# Mutating an antibody Fv against an actinomycete NYN domain protein

The target is an NYN domain-containing protein from Actinomycetes, possibly a single domain of it, and the binder is an antibody Fv. All structures and outcomes here are computed, and none has been checked by experiment.

Target sequence: MHDHTVQDHTVQVLIDADNLDVPRLRLLIATLEAVPSRDVVIAGVPAALEALDWPPQAQVLPASGWQGADLLLARAYRTDDQPLLLATGDGDFAQLARRHPGTVLVVGGTSSRSRTLTGPRITTTDPAADGGAQLRSWLDRQAML

Starting design: VH: QVQLQESGPGLVKPSETLSLTCTVSGFSMSSYGLHWVRQAPGKGLEWLGVIYNGGRTYYNTPFTSRLTISVDTSKNQFSLKLSSVTAADTAVYYCARGRTYRGLHWGQGTLVTVSS VL: EIVLTQSPDFQSVTPKEKVTITCRASQSVVLNLHWYQQKPDQSPKLLIKHASILQSGIPSRFSGSGSGTDFTLTINSLEAEDAATYYCQQGLNNLFTFGQGTKLEIK

Predicted complex (target, then binder):
Amino acid sequence: MHDHTVQDHTVQVLIDADNLDVPRLRLLIATLEAVPSRDVVIAGVPAALEALDWPPQAQVLPASGWQGADLLLARAYRTDDQPLLLATGDGDFAQLARRHPGTVLVVGGTSSRSRTLTGPRITTTDPAADGGAQLRSWLDRQAML
Amino acid sequence: QVQLQESGPGLVKPSETLSLTCTVSGFSMSSYGLHWVRQAPGKGLEWLGVIYNGGRTYYNTPFTSRLTISVDTSKNQFSLKLSSVTAADTAVYYCARGRTYRGLHWGQGTLVTVSS
Amino acid sequence: EIVLTQSPDFQSVTPKEKVTITCRASQSVVLNLHWYQQKPDQSPKLLIKHASILQSGIPSRFSGSGSGTDFTLTINSLEAEDAATYYCQQGLNNLFTFGQGTKLEIK
């Protein structure tokens, strides 16, 4: 393990670019630029990845087809007790979100988000509903811990 | 128009600290990684380190004990300090900006010679 | 550390020919590989980003391909102005490395 820095933001961020619309992704990106995290991974089809300017430190993983993004994100996922931000509405992530040892924020649209993305440590937010306020508040709380 | 310009002394004595500044315009420093890269005469490119918004840094392993990168947002500048220099640190030093997945845009470069 | 190994180190080529330069990574970088051109006494210039996307203002004779560990820069119908040293670069896990460079000379 190599550590060159005096501080790391402790939130793990996984973004499925194929499962969240561009307006919500822009709100998420702006927030992540203001509250940076060490571990930001985005997966999706190449066209979706090229459509946006992701955070500058992020790892960007092109997938083939919609189900490829799920696999790439699952492989990038790190099992630990750090907070997890999961940006997808895809119910295929429900098991991952529930088994994660730390707190989880699920970022996705209220009407398009799978109802299976629930659990005792899971909070959900729709950034379009409040301009990203709940998302920003959650991230700020994790940075203070 | 994106611009990055290196400035600092061209001659530094051995054992002293090499100090360089990159002045930027045409972009928000908070949206990019801010890099230093060097190139010894006749040699290839050697990445030194990067700083991101919030102050997080990553340094190339041989430099972790000697290298500091910092940002002054009020002056649109970021800086390099390399301590305990030797003749092996003689190089053209470049500042650059970028995102990990889209590559770097470079300044003009400045030659720093380490000599008595 | 991810080591990038370019091939060839040096090539002398005739104008109008097709040139292929390879970059092999010691482990997968997915598509996070970029190509730069450096002419003598100049700073490097970005040619290709994210393996295959041509940077704005770069002539269409340049192209990039590959993913994972094996990447290629291609120059179709080489021009005299393409005499330069070419570098690949990656930044996976925010630890950046360059290939050793490929010098092209034009006959």
């Amino acid at each position: 393990m190599h550590d060159h820095t005096v501080q790391d933001h402790t939130v793990q961020v996984l973004i499925d670019a194929d499962n969240l619309d561009v307006p919500r992704l822009r709100l998420l990106i702006a927030t992540l630029e203001a509250v940076p995290s060490r571990d930001v991974v985005i997966a999706g089809v190449p066209a979706a990845l090229e459509a946006l300017d992701w955070p500058p430190q992020a790892q960007v993983l092109p997938a083939s087809g919609w189900q490829g993004a799920d696999l790439l994100l699952a492989r990038a996922y790190r099992t630990d007790d750090q907070p997890l931000l999961l940006a997808t509405g895809d119910g295929d992530f429900a098991q991952l979100a529930r088994r994660h040892p730390g707190t989880v924020l699920v970022v996705g649209g209220t009407s398009s988000r799978s109802r299976t993305l629930t659990g005792p440590r899971i909070t959900t937010t729709d950034p379009a509903a409040d301009g990203g306020a709940q998302l920003r508040s959650w991230l700020d709380r994790q940075a203070m811990l | 128009q994106v611009q990055l310009q290196e400035s600092g002394p061209g001659l530094v004595k051995p054992s002293e600290t090499l100090s360089l500044t990159c002045t930027v315009s045409g972009f928000s420093m908070s949206s990019y990684g801010l890099h230093w890269v060097r190139q010894a005469p006749g040699k290839g490119l050697e990445w030194l380190g990067v700083i991101y918004n919030g102050g997080r840094t990553y340094y190339n392993t041989p430099f972790t004990s000697r290298l500091t990168i910092s940002v002054d947002t009020s002056k649109n500048q970021f800086s390099l300090k390399l301590s305990s220099v030797t003749a092996a640190d003689t190089a053209v030093y470049y500042c650059a900006r970028g995102r990990t997945y889209r590559g770097l845009h470079w300044g003009q470069g400045t030659l720093v010679t380490v000599s008595s | 550390e991810i080591v990038l190994t370019q091939s060839p180190d040096f090539q002398s080529v005739t104008p109008k020919e097709k040139v292929t330069i390879t970059c092999r990574a010691s482990q997968s970088v997915v598509l996070n590989l970029h190509w730069y051109q450096q002419k003598p006494d100049q700073s490097p210039k970005l040619l290709i980003k994210h393996a295959s996307i041509l940077q704005s203002g770069i002539p269409s004779r340049f192209s990039g391909s590959g993913s994972g560990t094996d990447f290629t820069l291609t120059i179709n119908s080489l021009e005299a102005e393409d005499a330069a040293t070419y570098y690949c670069q990656q930044g996976l896990n925010n630890l950046f490395t360059f290939g050793q460079g490929t010098k092209l000379e034009i006959k």

Residues are numbered sequentially along each chain, without an antibody numbering scheme.

The starting design lays its CDR-H3 loop along the target from Leu52 to Val60. Heavy Arg99, Thr100, Tyr101 and Arg102 all hydrogen-bond to the target's backbone, and heavy Arg102 also forms a salt bridge with target Asp53. In CDR-H2, heavy Tyr52 rests on target Pro56 and Gln57, while heavy Arg56 lies against target Ser37 and Arg38. Light Val30 and Leu31 cover target Pro62, and light Asn94 meets target Gln57.

Each variant is compared with the parent, meaning the best design so far.

## 1. Heavy R56F and R99W

Heavy R56F with R99W sharply reduces predicted binding. In the parent, heavy Arg56 lies against target Ser37 and Arg38, while heavy Arg99 contacts target Asp53 and Pro56 and bonds to the backbone of target Trp54. Both mutations trade a flexible cation for a rigid aromatic group. The variant cannot be placed reliably on the target, so there are no new contacts to explain the loss. The starting design remains the parent.

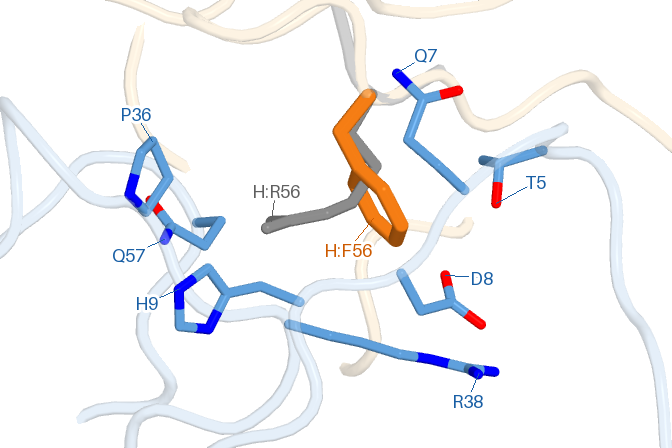
Heavy R56F laid onto the parent's pose near target Pro36, Arg38 and Gln57, with the old side chain gray, the new one orange and target residues blue. Each close-up shows one of several predicted models, with close polar atoms joined by dashes; the text follows the consensus of the predictions, so the two can differ.

## 2. Heavy Y32W, Y58R and Y101L

Together, heavy Y32W, Y58R and Y101L are predicted to be severely damaging. Heavy Tyr32 and Tyr58 only graze the target, whereas heavy Tyr101 sits against target Trp54 and Val60 and hydrogen-bonds to the Trp54 backbone. Leucine lacks both its ring and its hydroxyl. That is a plausible cause, though the mutations are not separated and no dependable pose emerges.

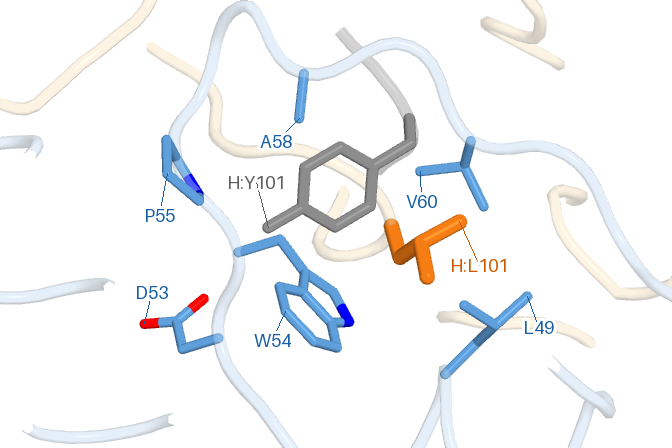
Heavy Y101L beside target Leu49, Trp54 and Val60.

## 3. Heavy G54S and Y101F, light L31T

Computed binding drops steeply with heavy G54S, heavy Y101F and light L31T. Heavy Gly54 has no consistent partner. Phenylalanine keeps the ring of heavy Tyr101 without its hydroxyl, and threonine replaces light Leu31, a neighbour of target Pro62, with something smaller and more polar. The hydroxyl may matter, but the pose is uncertain and either other mutation could be responsible.

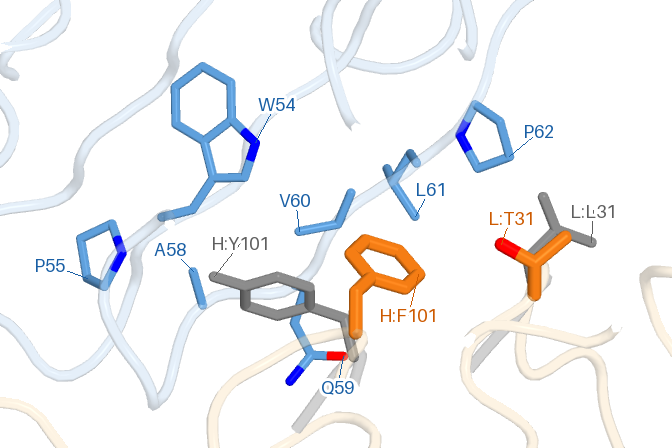
Heavy Y101F and light L31T overlaid on the parent's pose, with target Trp54, Val60 and Pro62.

## 4. Heavy Y52L and Y59Q

The heavy Y52L and Y59Q variant underperforms badly in silico. The parent's heavy Tyr52 rests on target Pro56 and Gln57, while heavy Tyr59 merely brushes target His2. Aromatic faces pair well with proline rings, so losing the ring at heavy position 52 seems the likelier cause, although the variant yields no trustworthy complex to inspect.

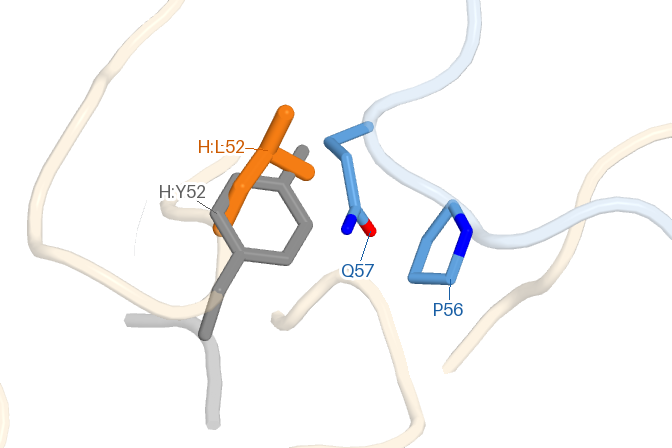
Heavy Y52L next to target Pro56 and Gln57.

## 5. Heavy Y58H and Y101L

Heavy Y58H plus Y101L is expected to reduce affinity greatly. Heavy Tyr58 hardly reaches target Arg38, so suspicion again falls on heavy Tyr101 and its fit against target Trp54 and Val60. Leucine here has now accompanied the loss of a reliable pose twice, though heavy position 58 also changes both times.

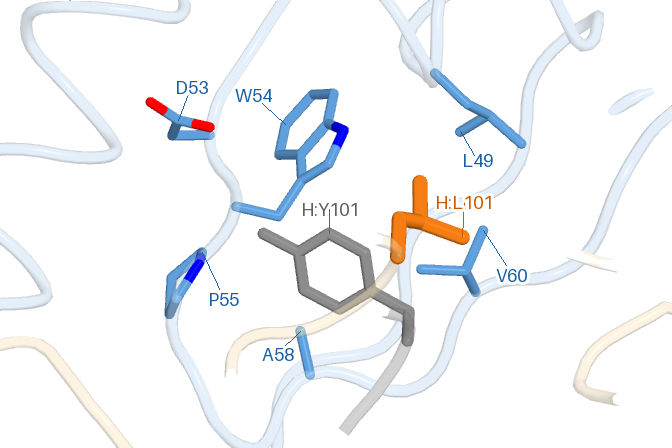
Heavy Y101L among target Trp54, Pro55, Ala58 and Val60.

## 6. Heavy Y32W, Y52N and T57D

Predicted binding is much reduced by heavy Y32W, Y52N and T57D. Heavy Tyr32 and Thr57 make only glancing contact with target Pro56 and Thr5, respectively. Asparagine cannot supply the broad face that heavy Tyr52 presents to target Pro56 and Gln57, which may be why the variant finds no settled position.

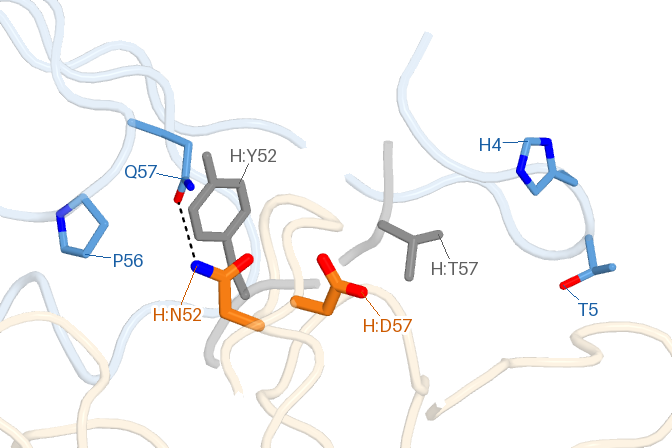
Heavy Y52N and T57D with target His4, Thr5, Pro56 and Gln57.

## 7. Heavy R102H, light V30R

Combining heavy R102H with light V30R sends computed binding far down. Heavy Arg102 pairs with target Asp53 and bonds to the backbone of target Leu52, roles that a shorter, mostly neutral histidine would struggle to fill. Light V30R puts a long, charged side chain where valine meets target Pro62. Either could hurt, and the pose is too uncertain to distinguish them.

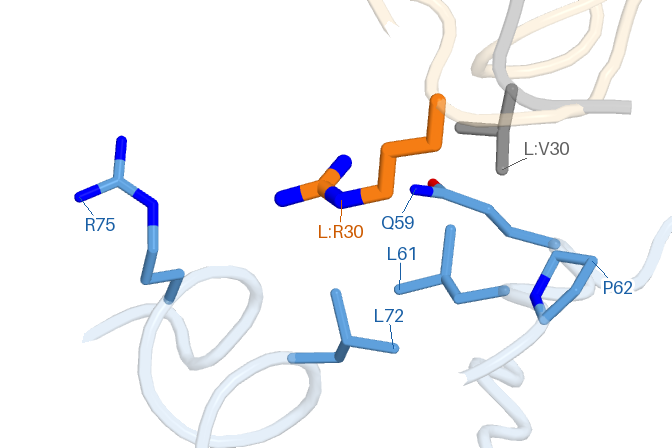
Light V30R near target Leu61, Pro62 and Arg75.

## 8. Heavy T100N, light Q55E and L95K

With heavy T100N, light Q55E and light L95K, the variant underperforms the parent in silico. Heavy Asn100 keeps the backbone-to-backbone hydrogen bond with target Pro56, but loses threonine's packing against target Gln57 and its bond to the backbone of target Ala58. Neither light position engages the target steadily, before or after. The lost contacts may explain the decline in this setting, though indirect light-chain effects remain possible.

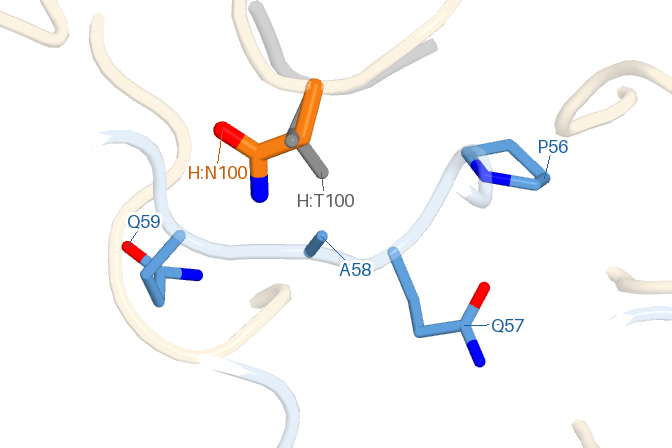
Heavy T100N alongside target Pro56, Gln57, Ala58 and Gln59.

## 9. Heavy Y58F, T100N and R102L

Heavy Y58F, T100N and R102L lower predicted binding. Heavy Leu102 gives up arginine's bonds to target Leu52 and Asp53, and heavy Phe58 loses a faint contact with target Arg38. Heavy Asn100 holds the backbone bond to target Pro56 and leans on target Ala58, while light His50 gains contact with target Pro62. The missing salt bridge is a reasonable suspect, since leucine offers an acidic patch neither charge nor side-chain hydrogen bonds.

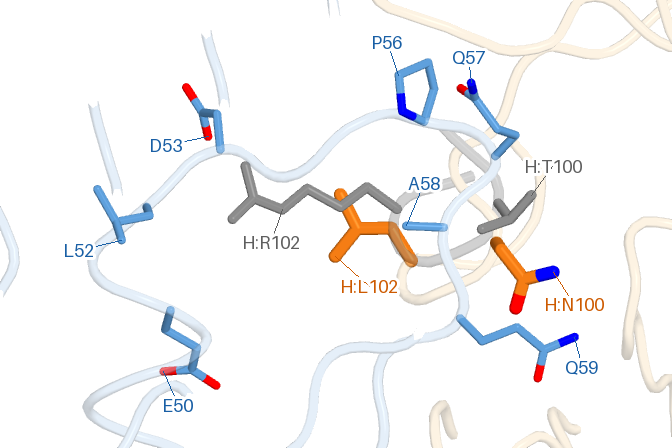
Heavy T100N and R102L with target Leu52, Asp53, Pro56 and Ala58.

## 10. Heavy Y52I, light L31F and L92Y

A large loss of affinity is expected from heavy Y52I with light L31F and L92Y. Isoleucine removes the aromatic face over target Pro56 and Gln57. The light mutations add bulk where Leu31 meets target Pro62 and Leu92 skims target Gln59. No credible pose results, which fits a need for the ring at heavy position 52 without excluding light-chain crowding.

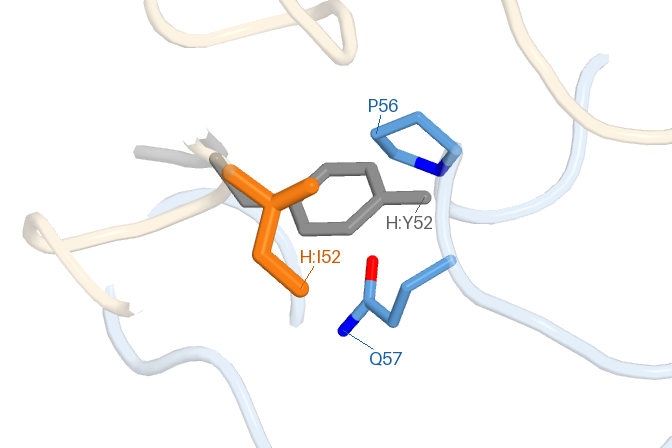
Heavy Y52I superimposed on the parent's pose beside target Pro56 and Gln57.

## 11. Heavy Y52F, Y59N and T100S

Heavy Y52F, Y59N and T100S leave predicted binding essentially unchanged. Heavy Phe52 still rests on target Pro56 and Gln57, suggesting that the ring matters there more than the hydroxyl. Heavy Ser100 keeps the backbone pairing with target Pro56 and bonds further to that backbone, in place of contacts with target Gln57 and Ala58. Heavy Asn59 loses a marginal touch on target His2. The starting design is still the parent.

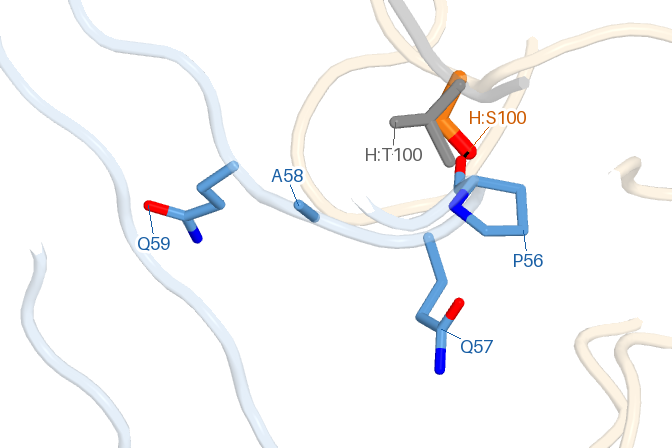
Heavy T100S beside target Pro56, Gln57 and Ala58.

## 12. Heavy R56F, Y59R and T100N

Heavy R56F, Y59R and T100N improve predicted binding, and this variant becomes the parent. The pose shifts, and heavy Phe56 covers target Pro36 as well as Ser37 and Arg38. Heavy Arg59 forms a salt bridge with target Asp3, where tyrosine only brushes target His2. Heavy Asn100 retains just the backbone bond to target Pro56.

A neutral ring may suit this proline and arginine patch better than a positive charge does. However, heavy R56F and T100N both appear in earlier losing variants, so their value seems to depend on the accompanying mutations.

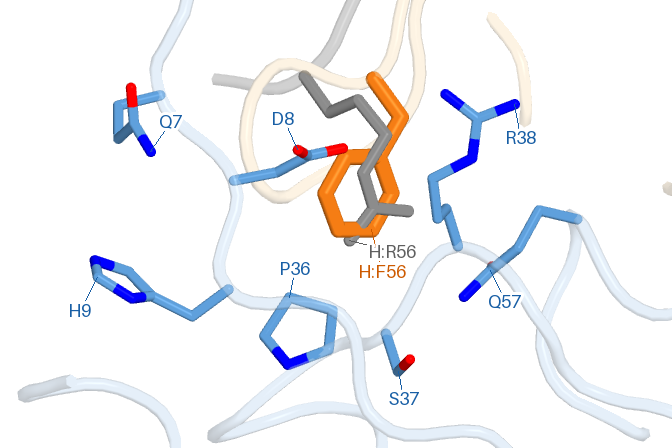
Heavy R56F with target Pro36, Ser37 and Arg38.

## 13. Heavy R59Y, light L31I and L95F

Heavy R59Y with light L31I and L95F is predicted to be highly damaging. The reversion removes the salt bridge to target Asp3, and isoleucine changes the side-chain branching next to target Pro62. Light Leu95 has no steady target contact to lose. The new parent may depend on heavy Arg59, but without a reliable pose the cause stays open. None of these mutations is kept.

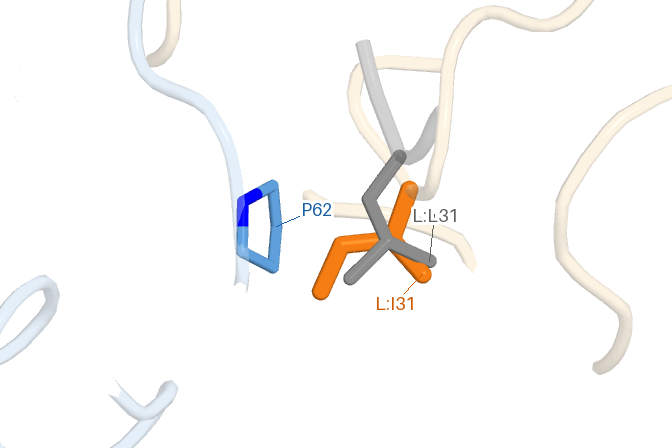
Light L31I laid onto the parent's pose next to target Pro62.

## 14. Heavy S31K and R99W, light L95R

Computed binding goes up with heavy S31K, heavy R99W and light L95R, and all three are carried forward. Heavy Ser31 only grazes target Pro56, whereas the longer lysine reaches target Glu33, bringing positive charge to an acidic residue. Heavy Trp99 stays against target Pro56 but gives up arginine's contacts with target Asp53 and Trp54. Light position 95 remains off the interface. The new reach and the pairing of an aromatic ring with proline are both plausible contributors.

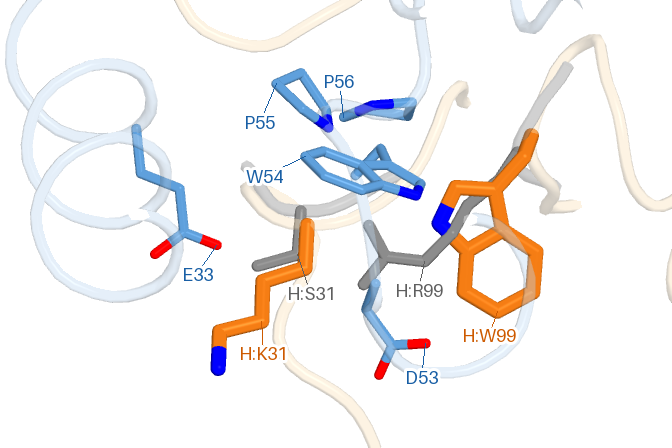
Heavy R99W and S31K with target Glu33, Asp53, Trp54 and Pro56.

## 15. Light V30G and Q55E

The light V30G and Q55E variant outperforms the parent in silico and replaces it. Glycine gives up valine's contact with target Pro62, and light position 55 has no steady partner as either glutamine or glutamate. Elsewhere, light His50 now lies against target Glu50. The light chain may settle differently, but contacts at the mutated sites do not explain the gain.

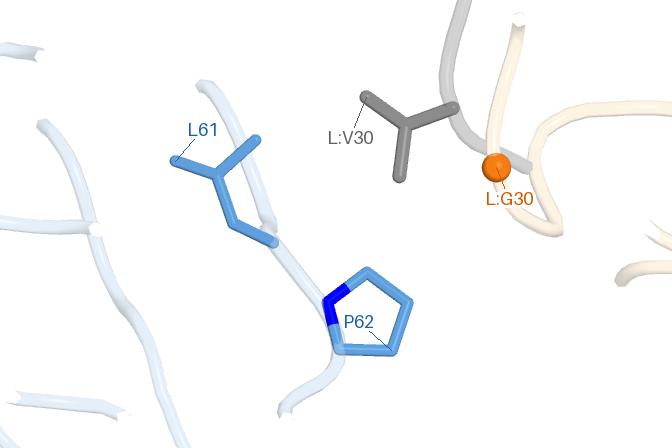
Light V30G beside target Leu61 and Pro62.

## 16. Heavy F56R, R59Y and W99R

The reversions heavy F56R, R59Y and W99R strongly reduce predicted binding. Heavy Arg56 only skims the target, where phenylalanine covers target Pro36, Ser37 and Arg38. Heavy Tyr59 loses what is by now a faint contact with target Asp3. Heavy Arg99 regains its bond to the backbone of target Trp54.

The losses also spread: heavy Ser30 and Lys31 let go of target Glu33, and heavy Asn100 loses a bond it makes in the parent to the backbone of target Ala58. The parent's three residues appear, as a group, to support neighbouring contacts, and they stay.

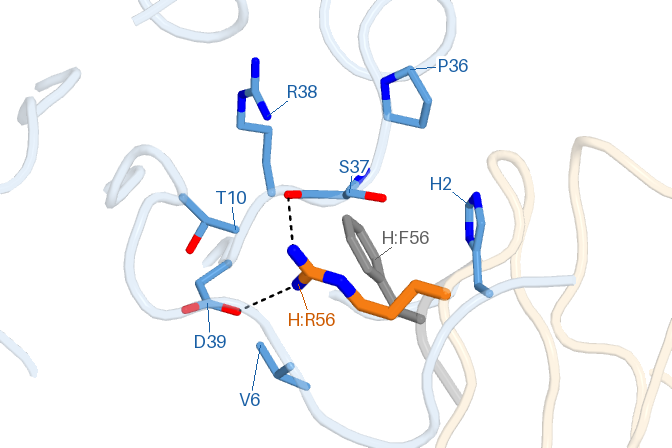
Heavy F56R near target Val6, Thr10, Pro36, Ser37 and Arg38.

## 17. Heavy G33Y, Y52Q and Y58L

Heavy G33Y, Y52Q and Y58L are expected to cut affinity severely, so the parent stands. Heavy Gly33 lies just within reach of target Pro56, where a tyrosine may not fit. Glutamine removes the ring of heavy Tyr52 from the same proline, while heavy Tyr58 has only slight contact with target Asp3 and Arg38 to lose. Disruption around the proline is plausible, though no dependable pose confirms it.

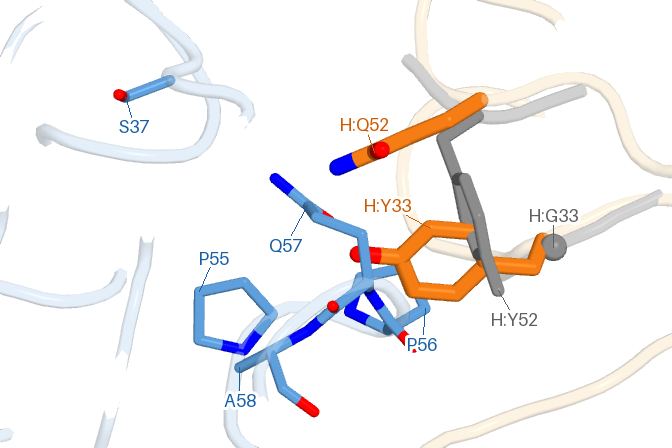
Heavy G33Y and Y52Q overlaid on the parent's pose, with target Pro55, Pro56 and Gln57.

## The resulting design

Variant 15 is the best overall, with a confidently modelled interface and predicted binding far above the start. It carries heavy S31K, R56F, Y59R, R99W and T100N, plus light V30G, Q55E and L95R.

Final design: VH: QVQLQESGPGLVKPSETLSLTCTVSGFSMSKYGLHWVRQAPGKGLEWLGVIYNGGFTYRNTPFTSRLTISVDTSKNQFSLKLSSVTAADTAVYYCARGWNYRGLHWGQGTLVTVSS VL: EIVLTQSPDFQSVTPKEKVTITCRASQSVGLNLHWYQQKPDQSPKLLIKHASILESGIPSRFSGSGSGTDFTLTINSLEAEDAATYYCQQGLNNRFTFGQGTKLEIK

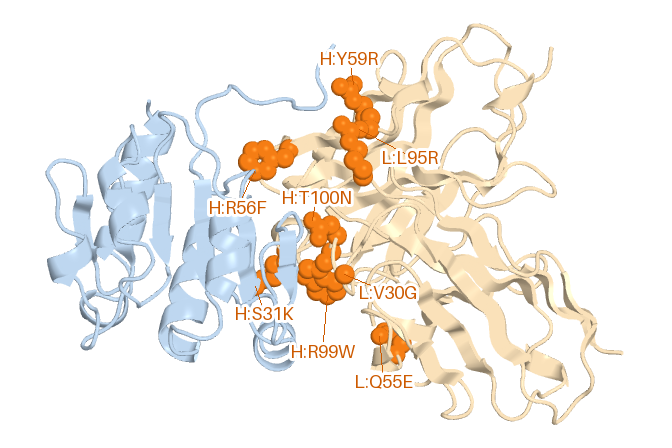
The whole final complex, with the target pale blue, the binder pale orange and side chains that differ from the start as orange spheres.

## What this target wants from a binder

The predictions favor aromatic rings against the target's prolines. Heavy Tyr52 and Trp99 both meet target Pro56, and heavy Phe56 covers target Pro36 through Arg38. Phenylalanine appears tolerated at heavy position 52. Tyrosine is favored at heavy position 101, where it lies against target Trp54 and Val60 and bonds to the backbone. Light Leu31 supplies a nonpolar contact with target Pro62.

Small polar residues suit the target backbone from Pro56 to Ala58, which is engaged by heavy Asn100 and light Asn94, with light Asn93 bonding to target Gln59 nearby. The acidic patches favor positive charges and hydrogen-bond donors. Heavy Lys31 forms a salt bridge with target Glu33, supported by heavy Ser30 and Asn53. Heavy Arg102 pairs with target Glu50 and Asp53, and light His50 and Ile53 also meet that glutamate.

The predictions argue against a nonaromatic residue at heavy position 52, replacing heavy Tyr101 or Arg102, or reverting heavy positions 56, 59 and 99 together. Every variant changes several residues, so these preferences are inferred from combinations. Context matters too: heavy R56F and R99W are predicted to be severely damaging as a pair in the starting design, yet both belong to the best one.